# Nanobody variants against a putative amidoligase

The target is a putative amidoligase enzyme from Eubacteriales, possibly a single domain of it.

Target sequence: MAIGIQDQYFGTEIEMTGITRQRAAEKVAELFGTRAVCDGGYYGIWSVTDQEGKKWKFMYDGSIYTERRERGRMVPAGREYSTEMVSPKLSYGEMGKLQEVVRCLRHHGAKVNASCG

Starting nanobody, numbered sequentially rather than by an antibody scheme: QVQLQESGGGLVQAGGSLRLSCAASGGTDDIYLMGWFRQAPGKEREFVAASREILKATYYADSVRGRFTISRDNAKNTVYLEMNSLKPEDTAVYYCAATDTWSTSRSSPSIYDFWGQGTQVTVSS

Co-folded model of the target and the binder:
């Protein structure tokens, strides 16, 4: 029997700029009603745990062209504006949760691009 | 259009428990966020708890965290507030609130478009 869509899982990596790594993590933590925690490492990985215990990570990605908003325009920015969000393992039924996270990030100024694995 | 009806309020002794219910009717398909506020005499309406179903997330004011539990029955479009370890300071009119509009906020009364008439909770010492 073929595996139905409800039996499949995925992870996704979302590249973003326009908002700092820290602010992105803090806004997602606020959305989940939890806290953002930085591991204090060289690149400063930020982790956010949702209320189901799954971890969402915000990491530096050197391949991202960094930008920030200044007076309504996008201008070049420093490396703190380079973020790859790595989702936890998600079921298909959790697509709505992922979409809410992306909507939250875009609302707070993130310029996002997504890929699924 | 959306109508909210609270029930379950009343008089209870300190340390006791109550369960409030809020049933939503009329155009409820897109309710995004439901929650509870309360207003004591002479005070501003304050946030108590909210539920955002799409995230499986619940939110509480610090003053009630650990004592109150919000839950939702999606089949009935009903939200509940289980109130335990009640204190005289919890005495207030409790209002159910809902919105069908997206927001990152949950605790500001201004984001909620629909409100119930309120139910009185009185906690005696």
């Amino acid at each position: 029997m073929a595996i139905g869509i409800q039996d499949q899982y995925f992870g996704t990596e979302i590249e973003m700029t326009g908002i700092t790594r820290q602010r992105a993590a803090e806004k997602v933590a606020e959305l989940f009603g939890t806290r953002a925690v930085c591991d204090g490492g060289y690149y400063g990985i930020w982790s956010v745990t949702d209320q189901e215990g799954k971890k969402w990570k915000f990491m530096y990605d050197g391949s991202i062209y960094t930008e920030r908003r200044e007076r309504g325009r996008m201008v070049p920015a420093g490396r703190e504006y380079s973020t790859e969000m790595v989702s936890p393992k998600l079921s298909y039924g959790e697509m709505g949760k992922l979409q809410e996270v992306v909507r939250c990030l875009r609302h707070h100024g993130a310029k996002v691009n997504a890929s699924c694995g | 259009q959306v109508q909210l009806q609270e029930s379950g309020g009343g008089l209870v002794q300190a340390g006791g428990s109550l369960r409030l219910s809020c049933a939503a009717s009329g155009g409820t398909d897109d309710i995004y966020l439901m929650g509870w506020f309360r207003q004591a005499p002479g005070k501003e309406r304050e946030f108590v708890a909210a539920s955002r179903e799409i995230l499986k997330a619940t939110y509480y004011a610090d003053s009630v965290r650990g004592r109150f539990t919000i839950s939702r029955d999606n089949a009935k479009n009903t939200v509940y507030l289980e109130m335990n370890s009640l204190k005289p300071e919890d005495t207030a009119v409790y209002y159910c609130a809902a919105t069908d509009t997206w927001s990152t906020s949950r605790s500001s009364p201004s984001i909620y478009d629909f409100w119930g008439q309120g139910t009185q909770v009185t906690v005696s010492s």

All structures and outcomes here are computed, not measured, with each effect judged by comparing predicted interfaces.

## W102Y/S105A

The first mutant changes two residues in the binder's CDR3. W102 hydrogen-bonds to the target's E100 and lies against R103 and H107 on the same helix, while S105 has no consistent contact. The result is a large predicted loss. The mutant cannot be placed reliably on the target, and neither swap can be blamed individually. The starting sequence remains the working design.

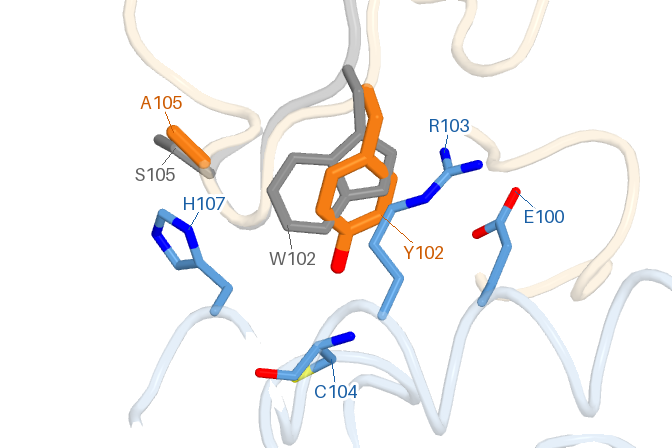
W102Y/S105A near target E100, R103, C104 and H107, with old side chains in gray, new ones in orange and target residues in blue. Here and below, any dashes link polar atoms that lie close in one sampled model; only those that persist from model to model count as bonds in the text.

## W102L

Binder W102 now changes alone, trading the indole that meets target E100, R103 and H107 for a branched aliphatic group. Predicted affinity is far lower, and no dependable binding mode emerges. Leucine has neither a broad flat face nor a hydrogen-bond donor, so it probably covers this stretch of helix poorly.

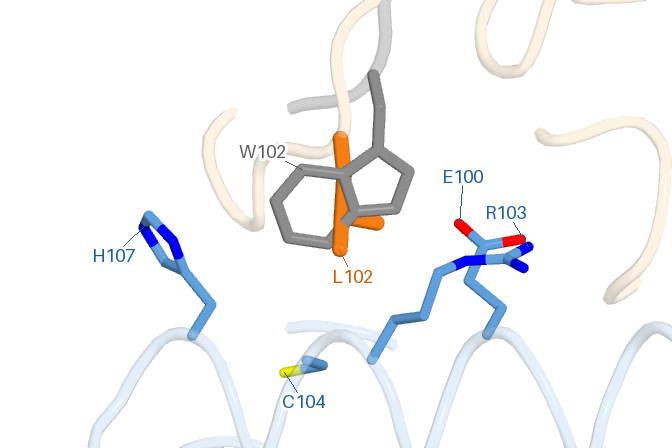
W102L beside target E100, R103, C104 and H107.

## I31S

This swap puts a small polar residue in the binder's CDR1, where I31 makes no lasting contact with the target. The mutant underperforms badly in silico, and its placement becomes uncertain. Contacts do not explain this, though isoleucine may help shape the loop.

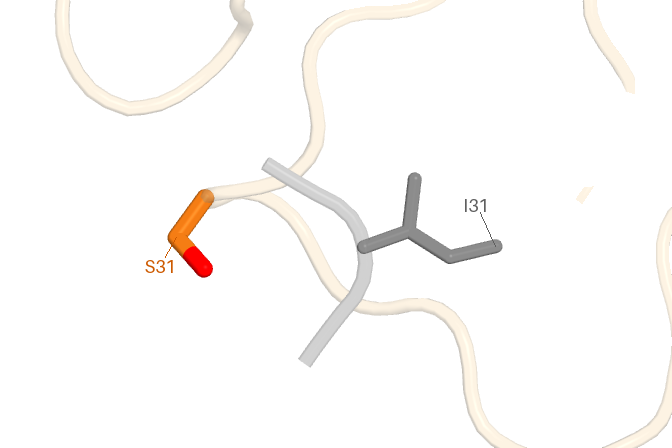
I31S overlaid on the working design's pose, with no target residue close enough to draw.

## K56R/T104H

In the binder's CDR2, K56 rests against target E52, and in CDR3, T104 sits against target H107 and H108. Swapping both gives a large predicted loss, with no well-defined complex. Arginine preserves the charge, whereas histidine adds a ring that might crowd the target's histidines, but the two effects cannot be separated.

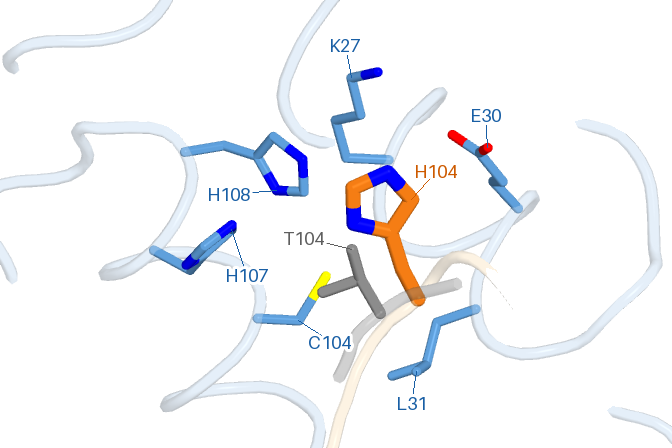
T104H overlaid on the working design's pose, among target K27, E30, L31, C104, H107 and H108.

## L55D

Binder L55, in CDR2, nestles against target L31, K97 and E100, spanning two helices. With aspartate here, the nanobody is predicted to bind much more weakly and finds no settled position. The swap removes a hydrophobic surface and brings negative charge near E100, both plausibly costly.

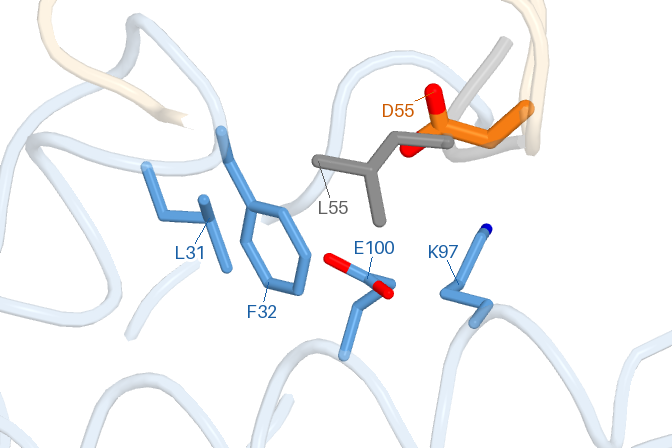
L55D overlaid on the working design's pose, near target L31, F32, K97 and E100.

## Y32R/Y59K

Two binder tyrosines become basic residues. Y32, in CDR1, leans on target E100 and hydrogen-bonds to it. Y59, in CDR2, hydrogen-bonds to the backbone of target L31 and covers G33. Predicted affinity falls sharply, and the modelled arrangement is unreliable. This mutant alone cannot show which tyrosine is missed.

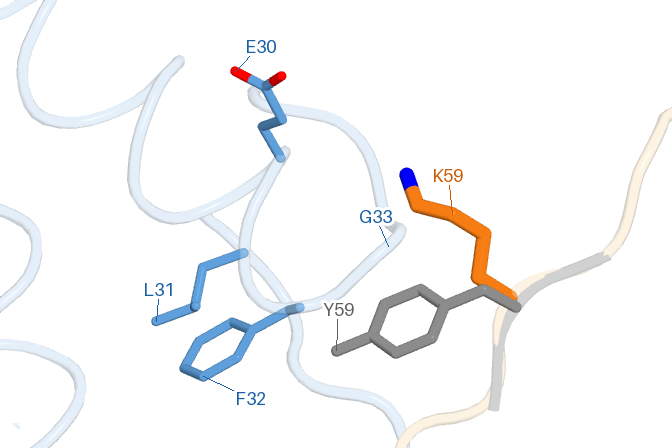
Y59K overlaid on the working design's pose, near target E30, L31, F32 and G33.

## K56R/Y59R

Both swaps fall in the binder's CDR2, where K56 touches target E52 and Y59 meets the L31 backbone and G33. The mutant greatly underperforms in silico and has no trustworthy orientation. A flexible, charged chain may be a poor substitute for a ring lying over glycine, although K56R could also contribute.

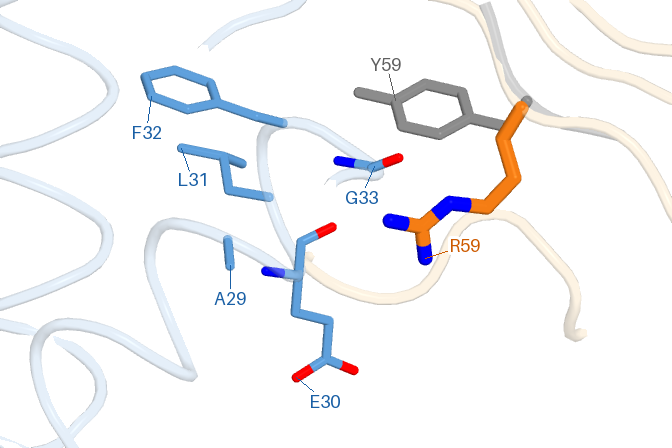
Y59R overlaid on the working design's pose, near target A29, E30, L31, F32 and G33.

## Y32R

Here the only change is to binder Y32, the CDR1 tyrosine that hydrogen-bonds to target E100. The result is a predicted gain, and this mutant becomes the working design.

R32 forms a salt bridge with E100, and the pairing of opposite charges is the likely benefit. Nearby, binder W102 trades its hydrogen bond to E100 for a packing contact. Binder R52 now reaches target L31, and binder T104 leaves target H107 and meets K27. Since Y32R is favorable alone, the loss with Y32R/Y59K points to Y59K.

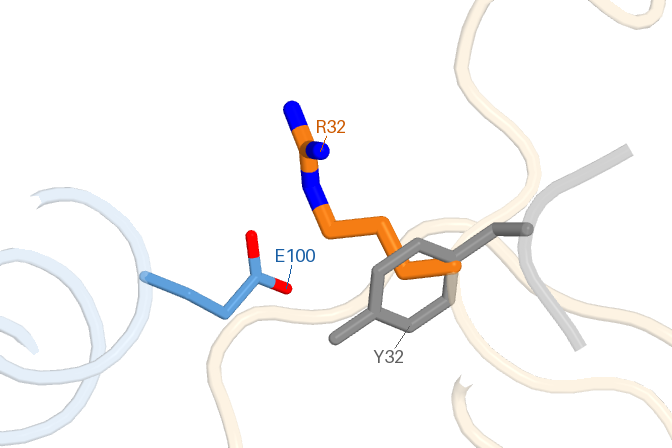
Y32R beside target E100.

## R32K

Lysine keeps the positive charge with which binder R32 pairs with target E100. Predicted affinity is far lower, and the complex is no longer modelled with confidence. Charge alone appears insufficient: arginine's longer reach and flat guanidinium group, which can engage both carboxylate oxygens, may be what suits this site.

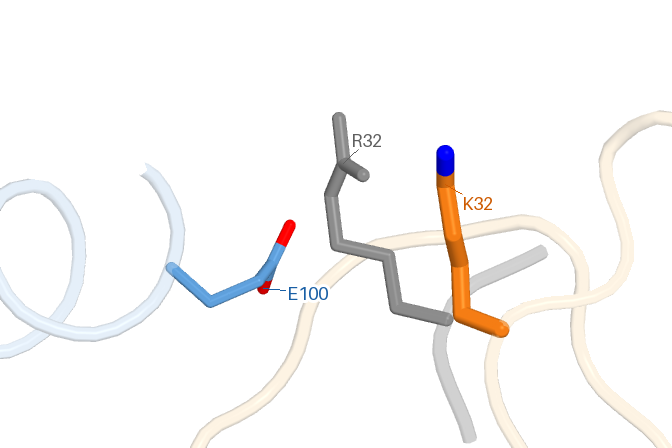
R32K beside target E100.

## L55G

This swap removes the side chain of binder L55, which fits against target L31, K97 and E100. A large predicted loss follows, with no clear docking position. Glycine adds no charge, so together with L55D the result suggests that leucine's nonpolar bulk itself matters. Extra loop flexibility may add to the cost.

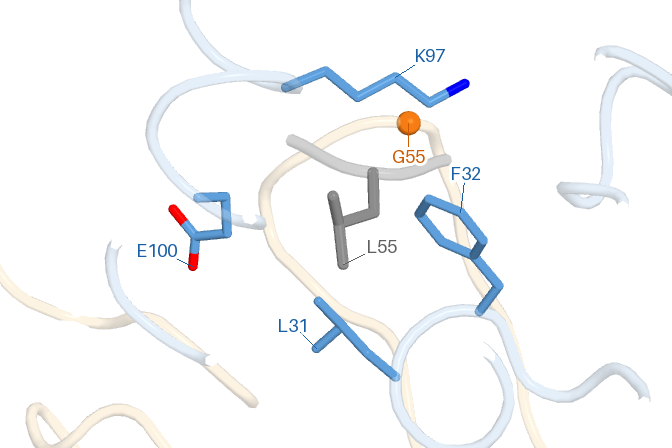
L55G overlaid on the working design's pose, near target L31, F32, K97 and E100.

## T99S/W102Y

In the binder's CDR3, T99 has no regular contact with the target, while W102 now lies along target E100, R103, C104 and H107. The double mutant outperforms the working design in silico and replaces it.

Y102 touches the same residues, S99 still makes no consistent contact, and binder T104 gains packing against target H108. Neither swap can take sole credit. W102Y was earlier part of a predicted loss, but with a different partner swap and without R32. One possibility is that an aromatic face suffices at 102 once arginine engages E100.

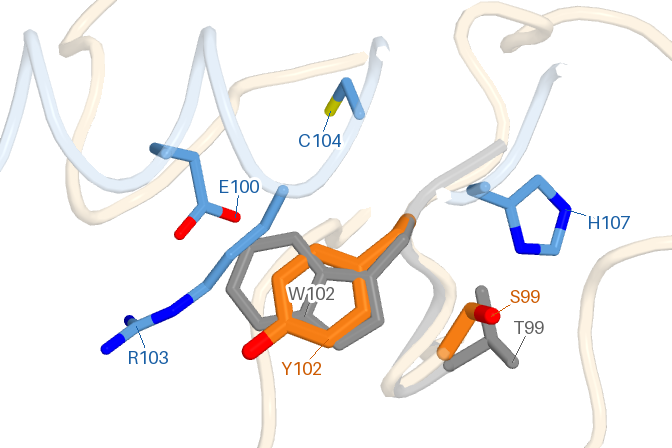
T99S/W102Y, with target E100, R103, C104 and H107 drawn.

## R106Y

Binder R106, in CDR3, hydrogen-bonds to the backbone of target E30. With tyrosine in its place, the nanobody is predicted to bind more tightly, and the swap joins the working design. Y106 only grazes E30, so direct contacts do not account for the gain. The ring might instead help hold CDR3 in a suitable shape.

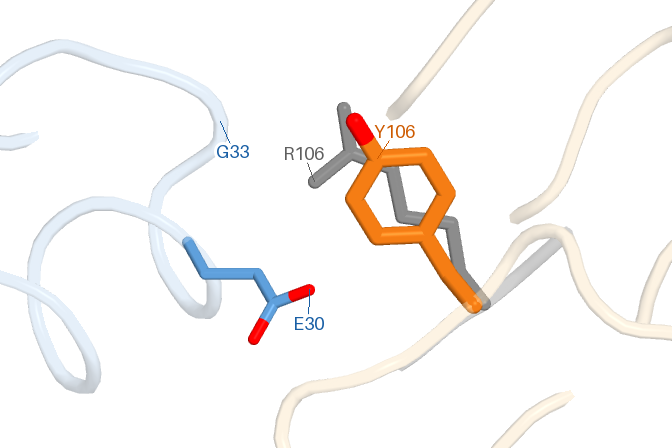
R106Y near target E30 and G33.

## R32K/R52N

Two binder arginines change together: R32, the salt-bridge partner of target E100, and R52, which rests on target L31 from CDR2. Predicted affinity drops steeply, leaving the nanobody's position unresolved. R32K already produced a large predicted loss by itself, so little can be learned about asparagine at 52.

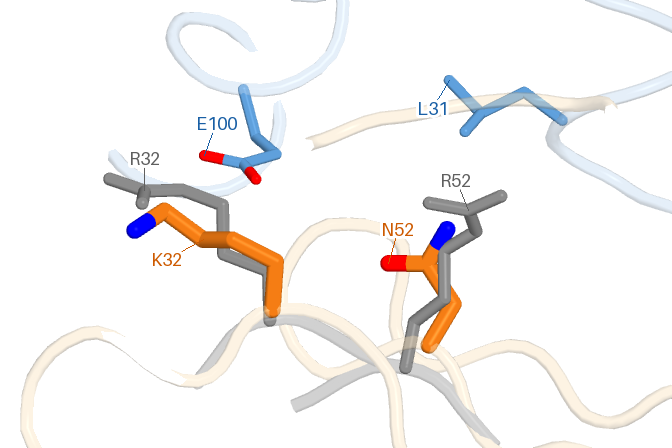
R32K/R52N overlaid on the working design's pose, near target L31 and E100.

## R32Y

This swap restores the binder's original tyrosine in place of the arginine paired with target E100. The mutant is predicted to bind much more weakly.

Y32 does not recover its old hydrogen bond or hold any other stable contact. Binder I54 gains a contact with target G96, but binder Y59, Y102 and T104 lose packing against target L31, E100 and K27, respectively. The salt bridge thus seems to help seat the other loops as well.

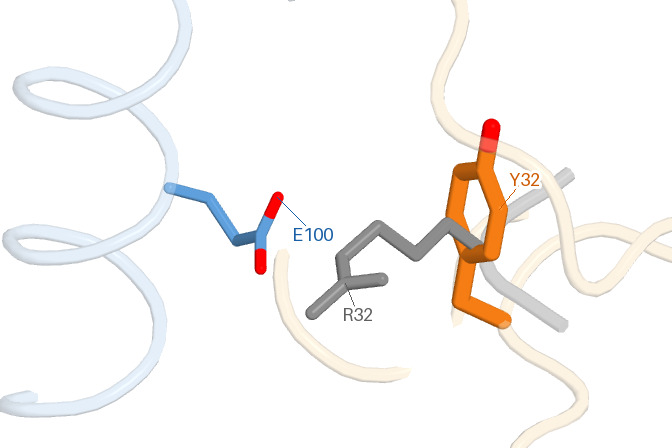
R32Y beside target E100.

## T104L

In the working design, binder T104 is tucked among target K27, E30, L31 and H108. It hydrogen-bonds to E30 and H108, and its backbone also bonds to H108. Leucine brings a large predicted loss, and no convincing complex is modelled. It lacks the hydroxyl and takes more room, suggesting a tight site that prefers a small polar residue. The earlier mutant containing T104H is consistent with this.

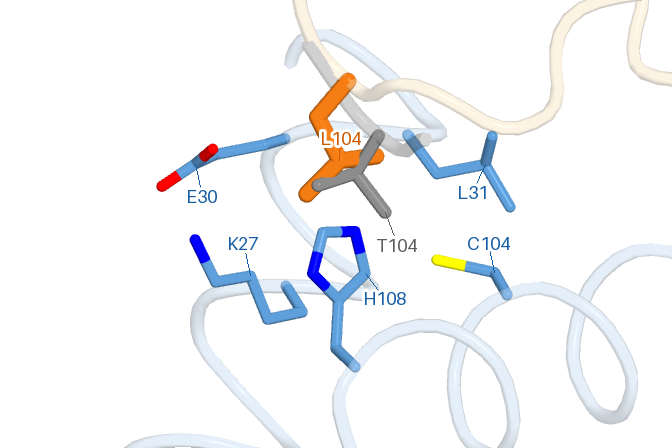
T104L among target K27, E30, L31, C104 and H108.

## Y106T

Binder Y106 makes only a glancing contact with target E30, and threonine offers a much smaller side chain. The mutant underperforms by a wide margin in silico. T106 has no persistent contact, binder T58 loses its backbone hydrogen bond to target Q51, and binder T104 loses packing against target H108. These distant changes suggest that a large residue at 106 supports the overall fit indirectly.

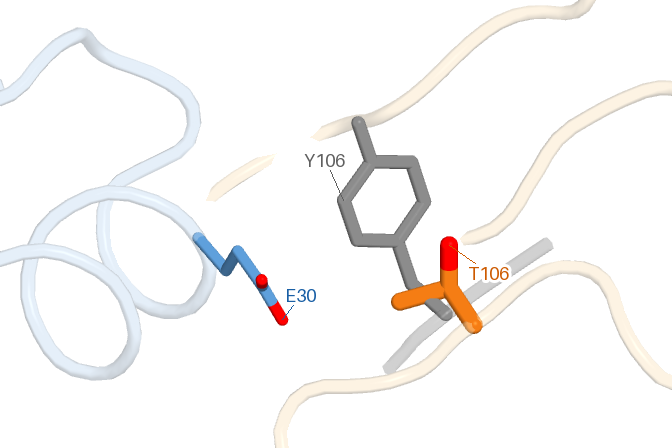
Y106T near target E30.

## R52G

Binder R52, which lies against target L31, is reduced to glycine with no accompanying swap. Predicted affinity is much lower, and the binding mode becomes uncertain. The arginine probably helps cover L31, braces CDR2, or both.

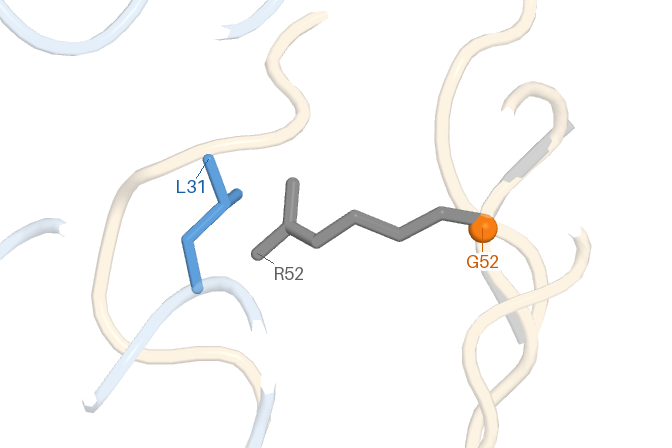
R52G overlaid on the working design's pose, near target L31.

## S105Y

Binder S105, in CDR3, just brushes target E30, and this swap gives it a large aromatic side chain. The outcome is a large predicted loss.

Y105 does hydrogen-bond to target K27 and lie against H108, while binder I54 and S103 gain contacts with target G96 and H107, respectively. However, binder T58 loses its backbone hydrogen bond to target Q51. The ring may shift the nanobody into a poorer fit, though the contacts do not fully explain the result. Added contacts need not raise predicted affinity.

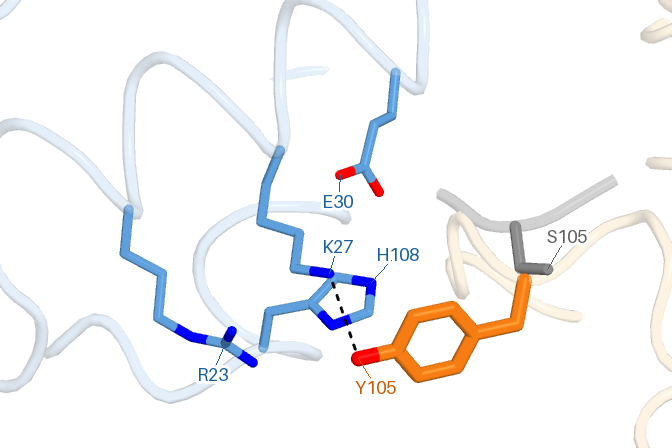
S105Y near target R23, K27, E30 and H108.

## The final design

The best design carries Y32R/T99S/W102Y/R106Y. It shows a large predicted gain over the starting nanobody, and its interface is modelled with confidence.

Final sequence: QVQLQESGGGLVQAGGSLRLSCAASGGTDDIRLMGWFRQAPGKEREFVAASREILKATYYADSVRGRFTISRDNAKNTVYLEMNSLKPEDTAVYYCAASDTYSTSYSSPSIYDFWGQGTQVTVSS

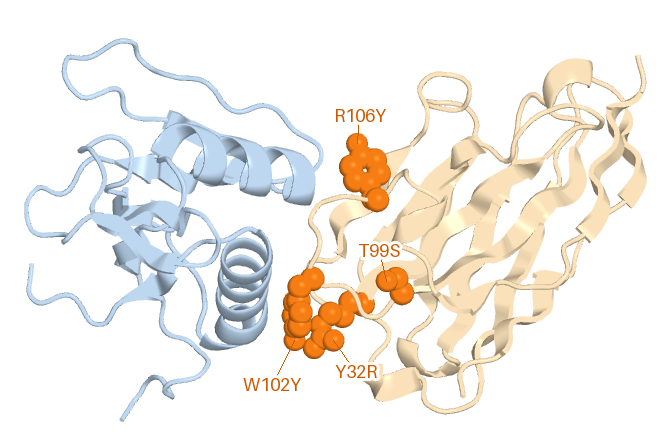
The final complex, with the target in pale blue, the binder in pale orange and side chains that differ from the start as orange spheres.

## What this target wants from a binder

The predictions favor a binder that spans two helical stretches of the target, one bearing K27, E30 and L31, the other running from K97 to H108. Target E100 is central. It is best paired with arginine at binder position 32 and flanked by nonpolar I54 and L55. An aromatic ring at binder position 102 follows the helix from E100 to H107, with tyrosine favored in combination with R32 and S99.

Around target L31, the predictions favor binder L55, R52 and Y59, the last also hydrogen-bonding to the L31 backbone and covering G33. The backbone of binder T58 adds a hydrogen bond to target Q51. Binder position 104 appears to need a small polar side chain, with threonine linking target E30 and H108.

Residues with little direct contact also count: binder I31, a small residue at 105 and tyrosine at 106 are all favored. The predictions argue against lysine or tyrosine in place of R32, aspartate or glycine at 55, glycine at 52, leucine at 102, added bulk at 104 or 105 and, less certainly, a basic residue at 59.